Substitutions in a nanobody directed at a DUF2188 domain-containing protein

Target sequence, from a Micrococcaceae DUF2188 domain-containing protein: MPPSGPVPPDLERVLRWEDSGGGWRVARIGGGSLTLSLVTCDGGEEMGVLTSTDPSLIAHVAGRSRHP

Starting nanobody (VHH) sequence: EVQLVESGGGVVQPGGSLRLSCAASGFTFSSHYMNWYRQAAGIERELIASITPGGGTGVVDSVKGRFTISRDNSENTMYLQMNSLRAEDTGLYYCAKYERRRRGGRVYGPGKLYWGQGTLVTVSS

Structure prediction before any mutation:
Amino acid sequence: MPPSGPVPPDLERVLRWEDSGGGWRVARIGGGSLTLSLVTCDGGEEMGVLTSTDPSLIAHVAGRSRHP
Amino acid sequence: EVQLVESGGGVVQPGGSLRLSCAASGFTFSSHYMNWYRQAAGIERELIASITPGGGTGVVDSVKGRFTISRDNSENTMYLQMNSLRAEDTGLYYCAKYERRRRGGRVYGPGKLYWGQGTLVTVSS
Repeated sequence: MPPSGPVPPDLERVLRWEDSGGGWRVARIGGGSLTLSLVTCDGGEEMGVLTSTDPSLIAHVAGRSRHP
Repeated sequence: EVQLVESGGGVVQPGGSLRLSCAASGFTFSSHYMNWYRQAAGIERELIASITPGGGTGVVDSVKGRFTISRDNSENTMYLQMNSLRAEDTGLYYCAKYERRRRGGRVYGPGKLYWGQGTLVTVSS
């Protein structure tokens, strides 16, 4: 029986974006918060901004300023 | 079969410290995202800390500077070092394995969490 409790929703969103060919850049990190600029793979054009306090997303991006 | 066994919980005074352990088996521990959740009475489990296979870490703001997540891949064990404990840290602490669900190398649905049984932390004067 699967346990109840939230999967990490912001990490899930970013992983799906990456799998679709999307990229990201860290716009801001600090104070327990992370802001990513979500960019297209073909031109790096910003398609949106994600602000998150999800620890799993923070861990995922740790040490990197962009993907790819 | 995935097994996660938490230990290290107990009763401590405010300002005290505890170190929680999560012993993992039944999967390749070193290749998985691992999480700590906690659950206080009357609320949903909340994700409080995460560590990646490569050692990247993140914690929620309410525990930043007080809690440190770490892993020892040679021992298949994840840890949560909890310092400067407060009454609001009281709750059940769960180890969780996060698994992305994939088919043909692509994510096809929400990820899955595998849970331990929990270890109780009580911060009380």

In the starting model, the binder's CDR3 loop lay along a target helix carrying L11, E12, L15 and D19, and reached the preceding loop at V7 and P8. CDR1, CDR2 and nearby framework residues covered a second helical stretch, from target P55 to H60. Residues are numbered sequentially along each chain, not by an antibody scheme.

All structures and outcomes reflect a computational model's view of the interface, and none was measured in a laboratory. Each step was made from, and compared with, the best design at that point, called the parent sequence.

Step 1. Substituting Y to V at position 98 and R to K at position 100, both in CDR3, was predicted to impair binding greatly. Y98 had rested against target P8, L11 and E12 and hydrogen-bonded to E12, while R100 had lain on target L15. The variant could not be placed reliably, and the effects of the two shorter side chains could not be separated.

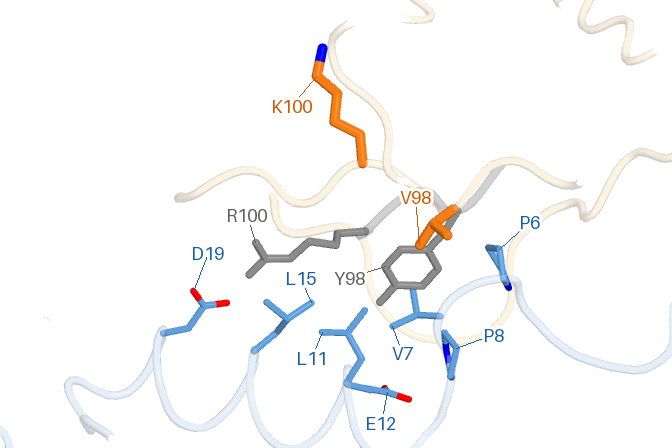
Binder Y98 to V and R100 to K near target P8, L11, E12 and L15, with old side chains gray, new ones orange and target residues blue. The close-ups each come from a single predicted structure, whose polar contacts are dashed; the text counts only contacts that most of the models share.

Step 2. Y to T at position 33 in CDR1, with G to E at position 109 in CDR3, gave a large predicted loss. Y33 had contacted target L11 and hydrogen-bonded to target H60, whereas G109 had only grazed target E12 and R16. No dependable complex emerged. Threonine may have been too short to span the helices, or glutamate may have repelled E12.

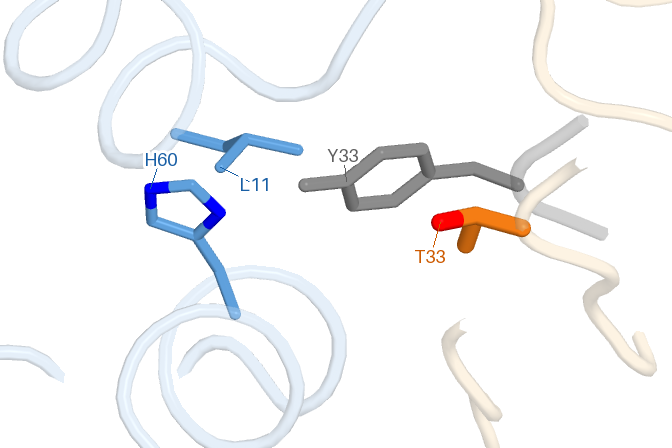
Binder Y33 to T, with target L11 and H60.

Step 3. G to A at position 58 in CDR2 left predicted binding about the same. The added methyl group turned glancing contact with target P55, I58 and A59 into packing, and binder R45 reached target P3. There appeared to be room for alanine but no benefit, and the parent sequence was kept.

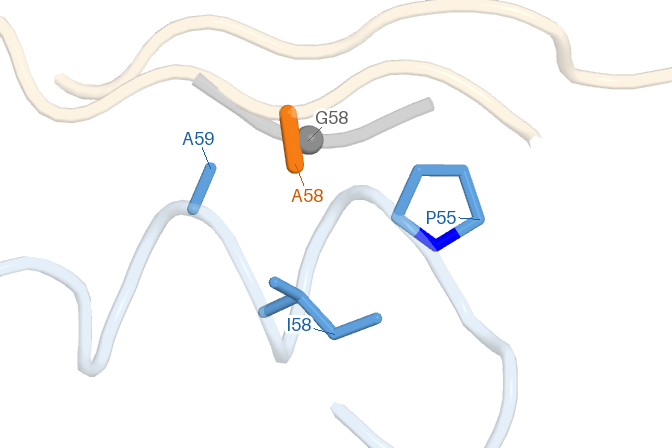
Binder G58 to A, with target P55, I58 and A59.

Step 4. S to V at position 50 in CDR2 was predicted to impair binding severely. Serine had sat against target P55 and S56, and the valine variant had no reliable binding geometry. A branched, nonpolar side chain may not have fitted so close to the start of this helix.

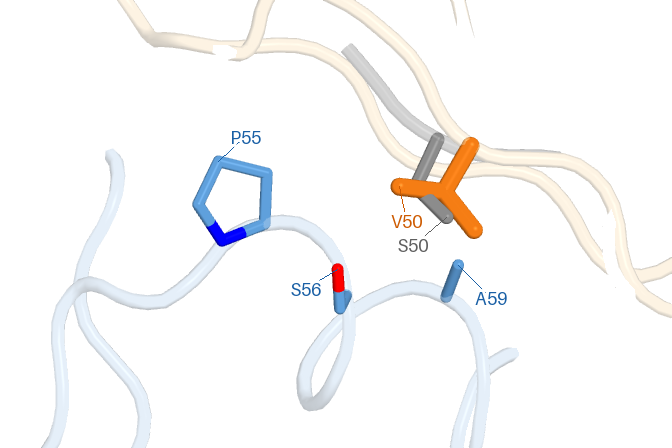
Binder S50 to V, with target P55, S56 and A59.

Step 5. G to N at position 56 in CDR2 and V to L at position 107 in CDR3 were together predicted to improve binding. Both original residues had made only marginal contact. N56 lay against target A62 and hydrogen-bonded to its backbone, while the longer L107 reached target L15 and R16 and bonded through its own backbone to target D19. Either could have been responsible, and both entered the parent sequence.

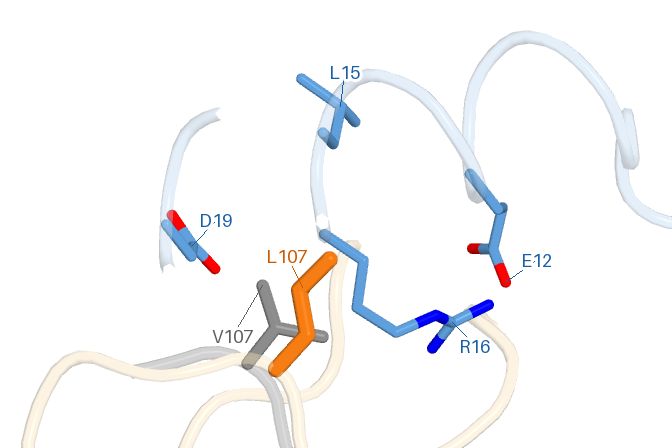
Binder V107 to L, with target E12, L15, R16 and D19.

Step 6. Y to S at position 108 in CDR3 made no appreciable difference to predicted binding. Neither residue engaged the target consistently, which probably explains why the aromatic ring was dispensable. The parent sequence kept its tyrosine.

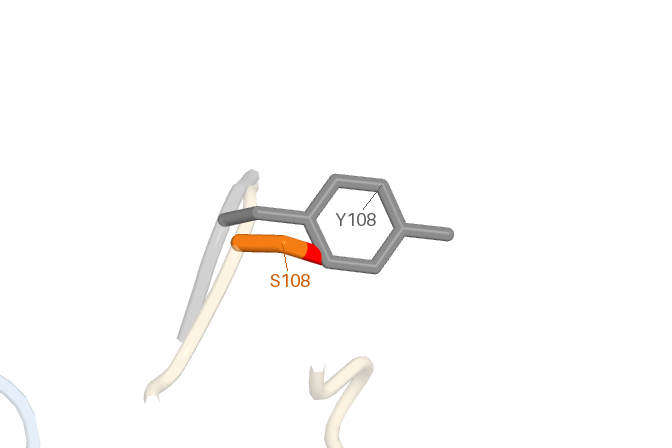
Binder Y108 to S, with no target residue near enough to draw.

Step 7. N to I at position 56, with R to Q at position 106 in CDR3, produced a large predicted loss. In the parent sequence, N56 and R106 had hydrogen-bonded to the target backbone at A62 and D19, respectively. Isoleucine has no polar side chain, and glutamine lacks arginine's reach and charge, but without a credible model of the complex the cause remained open.

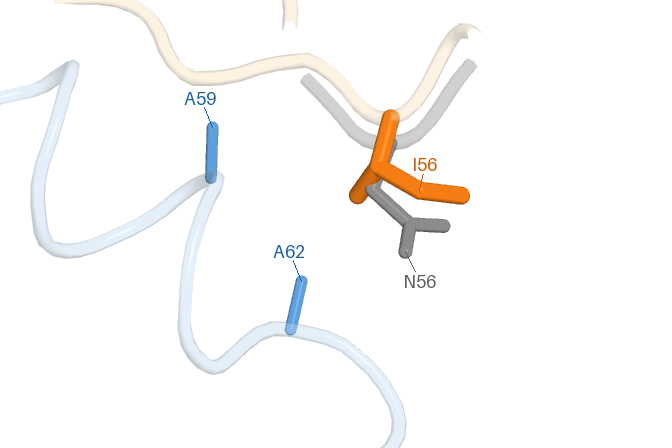
Binder N56 to I, with target A59 and A62.

Step 8. L back to V at position 107 was predicted to impair binding. Valine kept the backbone hydrogen bond to target D19 but lost the packing against target L15 and R16, and a new salt bridge from binder R100 to D19 did not compensate. This isolated a benefit of leucine, probably from its longer nonpolar reach.

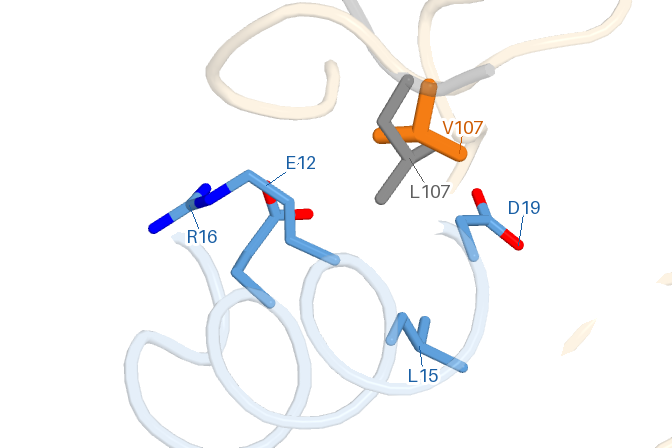
Binder L107 to V, with target E12, L15, R16 and D19.

Step 9. V to Y at position 59 in CDR2, with L to I at position 107, gave a predicted loss. Like valine, Y59 only skimmed the target around P55. I107 kept the contact with target L15 and the backbone bond to target D19, but leaned on D19 instead of R16. Binder D61 also lost contact with target G32. Neither substitution could be singled out.

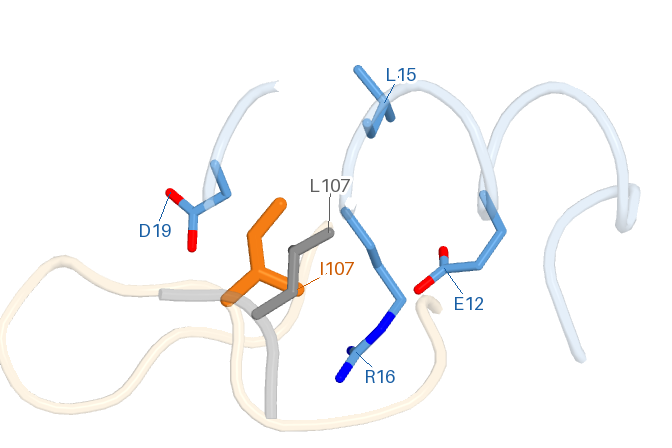
Binder L107 to I, with target E12, L15, R16 and D19.

Step 10. N back to G at position 56 was predicted to improve binding. Glycine gave up the hydrogen bond and packing at target A62 and merely brushed target A59 and A62, so the contacts did not explain the result. Its backbone freedom may have suited the CDR2 loop. This variant became the parent sequence, differing from the start only by L107.

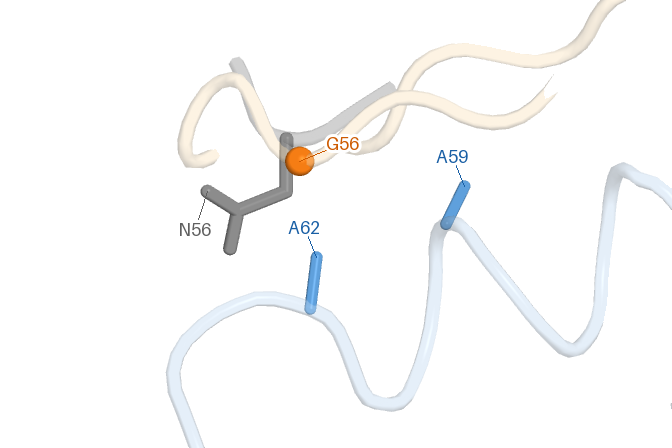
Binder N56 to G, with target A59 and A62.

Step 11. R to K at position 100, this time alone, caused a large predicted loss. Lysine preserved both the positive charge and the contact with target L15. Elsewhere, binder G109 gained a backbone hydrogen bond to target R16, and binder S50 parted from target P55. These shifts hardly explained so large an effect, which suggested a role for arginine's longer side chain or flat guanidinium group.

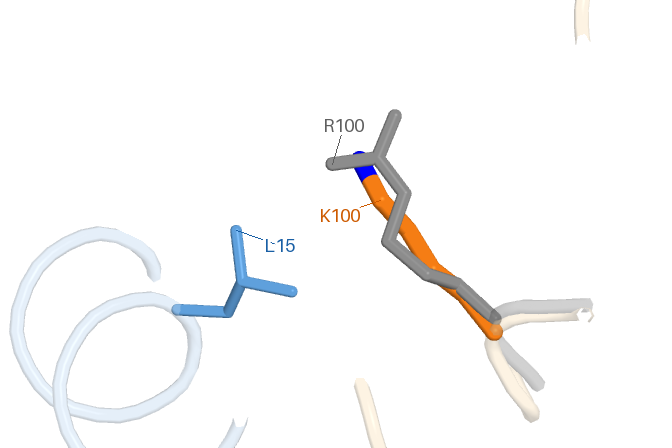
Binder R100 to K, with target L15.

Step 12. S to L at position 50 and G to V at position 56 were together predicted to impair binding greatly. S50 had fitted against target P55 and S56, and G56 had lightly touched target A59 and A62. The variant's placement was uncertain. Added bulk at either CDR2 position could have disturbed the fit.

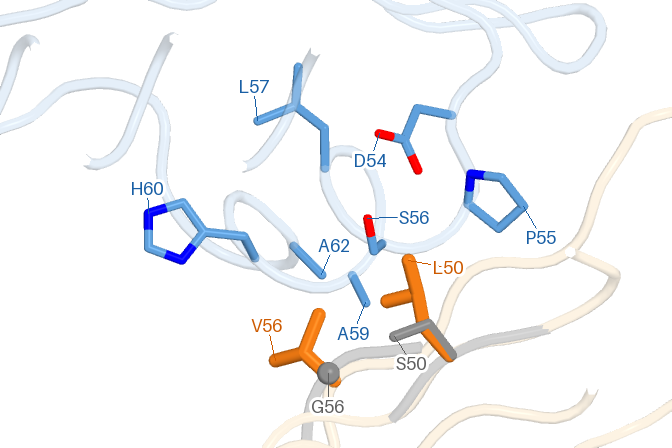
Binder S50 to L and G56 to V, overlaid on the parent's pose, with target P55, S56, A59 and A62.

Step 13. S to V at position 50, now in a parent sequence carrying L107, again gave a large predicted loss. Replacing the serine next to target P55 and S56 once more left no trustworthy complex. Together with steps 4 and 12, this suggested that the position needed a small or polar side chain.

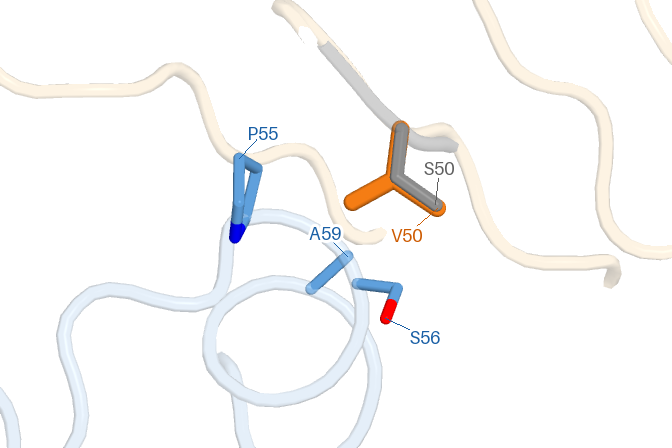
Binder S50 to V, overlaid on the parent's pose, with target P55, S56 and A59.

Step 14. G to A at position 58, with L to G at position 107, was predicted to impair binding. A58 packed as in step 3, but G107 lost leucine's hold on target L15 and D19. Binder R102 and R106 also lost their bonds to D19, although binder R100 and Y108 gained contacts there, and binder S50 left target P55. Since A58 alone had been neutral earlier, removal of the leucine was the likelier cause.

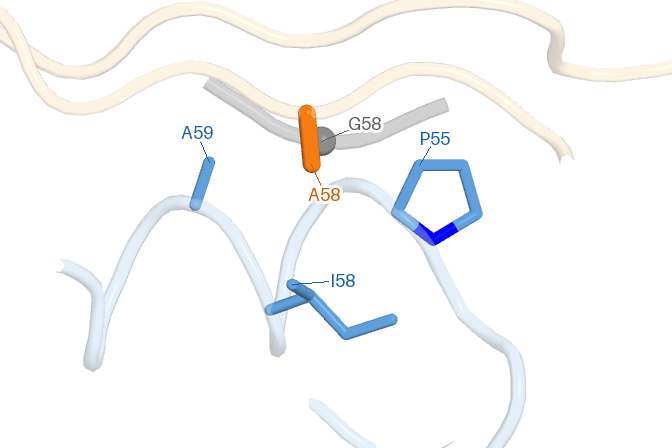
Binder G58 to A, with target P55, I58 and A59.

Step 15. V to Y at position 59, with R to L at position 106, resulted in a predicted loss. Y59 again made only slight contact. L106 stayed against target D19 but could not supply arginine's hydrogen bond to its backbone. Binder G109 gained a backbone bond to target R16, and binder W115 left target P3. Neither substitution was tested alone, so their shares were unknown.

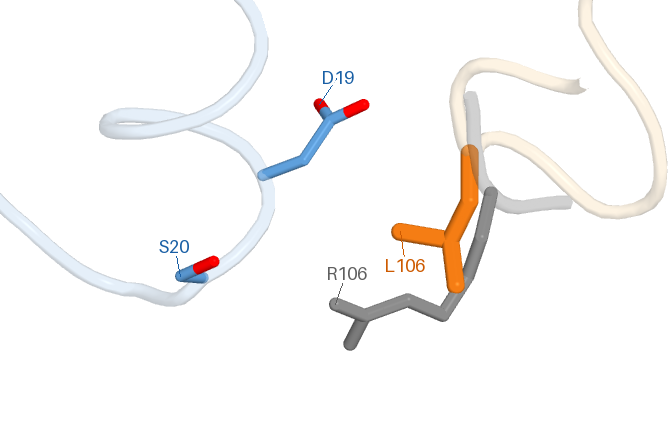
Binder R106 to L, with target D19 and S20.

Step 16. Y to R at position 98 was predicted to impair binding severely. Tyrosine had combined packing around target P8, L11 and E12 with a hydrogen bond to E12. Arginine could in principle pair with that glutamate, yet no convincing complex formed, suggesting that charge could not replace an aromatic ring on this partly nonpolar patch.

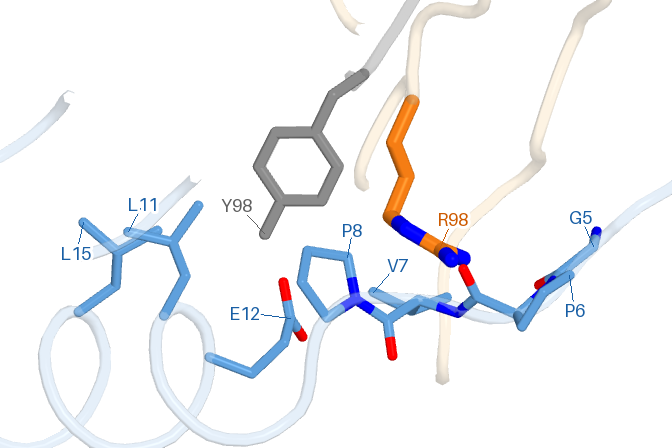
Binder Y98 to R, overlaid on the parent's pose, with target P8, L11 and E12.

Step 17. G to I at position 109 gave a predicted gain. Glycine had made no lasting contact, whereas isoleucine settled against target E12 and R16, one helical turn apart, plausibly using the nonpolar stems of these charged side chains. Binder P110 also met target V7. The substitution was kept, although binder R106 lost its hydrogen bond to target D19 and binder W115 its contact with target P3.

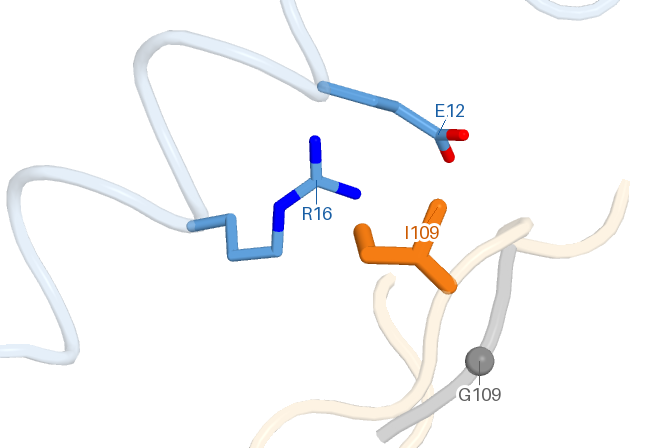
Binder G109 to I, with target E12 and R16.

The best design was that of step 17, which carried V to L at position 107 and G to I at position 109. It showed a large predicted gain over the start, and its interface was modelled with confidence.

Final nanobody sequence: EVQLVESGGGVVQPGGSLRLSCAASGFTFSSHYMNWYRQAAGIERELIASITPGGGTGVVDSVKGRFTISRDNSENTMYLQMNSLRAEDTGLYYCAKYERRRRGGRLYIPGKLYWGQGTLVTVSS

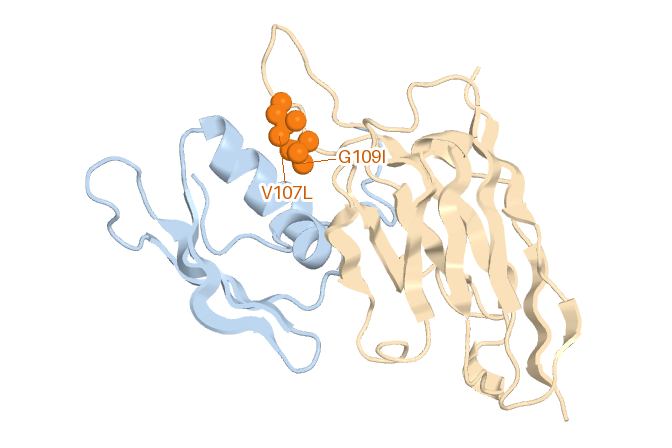
The whole final complex, with the target pale blue, the binder pale orange and side chains that differ from the start as orange spheres.

Overall, the predictions favored a binder whose CDR3 covered the target helix from E12 to D19 with sizeable aliphatic side chains, leucine at position 107 and isoleucine at 109. They also favored tyrosine at 98, for packing and a hydrogen bond to target E12, and arginine rather than lysine at 100, against target L15. CDR2 did best with small residues, serine at 50 and glycine at 56. Binder Y33 linked target L11 and H60, Y37 bonded to the backbone of target P6, and R102 paired with target D19, though none of the three was varied alone.

The predictions argued against valine or leucine at binder position 50, replacing Y98 or R100, and shortening L107. Substitutions at 33, 59 and 106, and glutamate at 109, lost ground only in pairs and so warranted milder caution. Alanine at 58 and serine at 108 were tolerated without predicted benefit.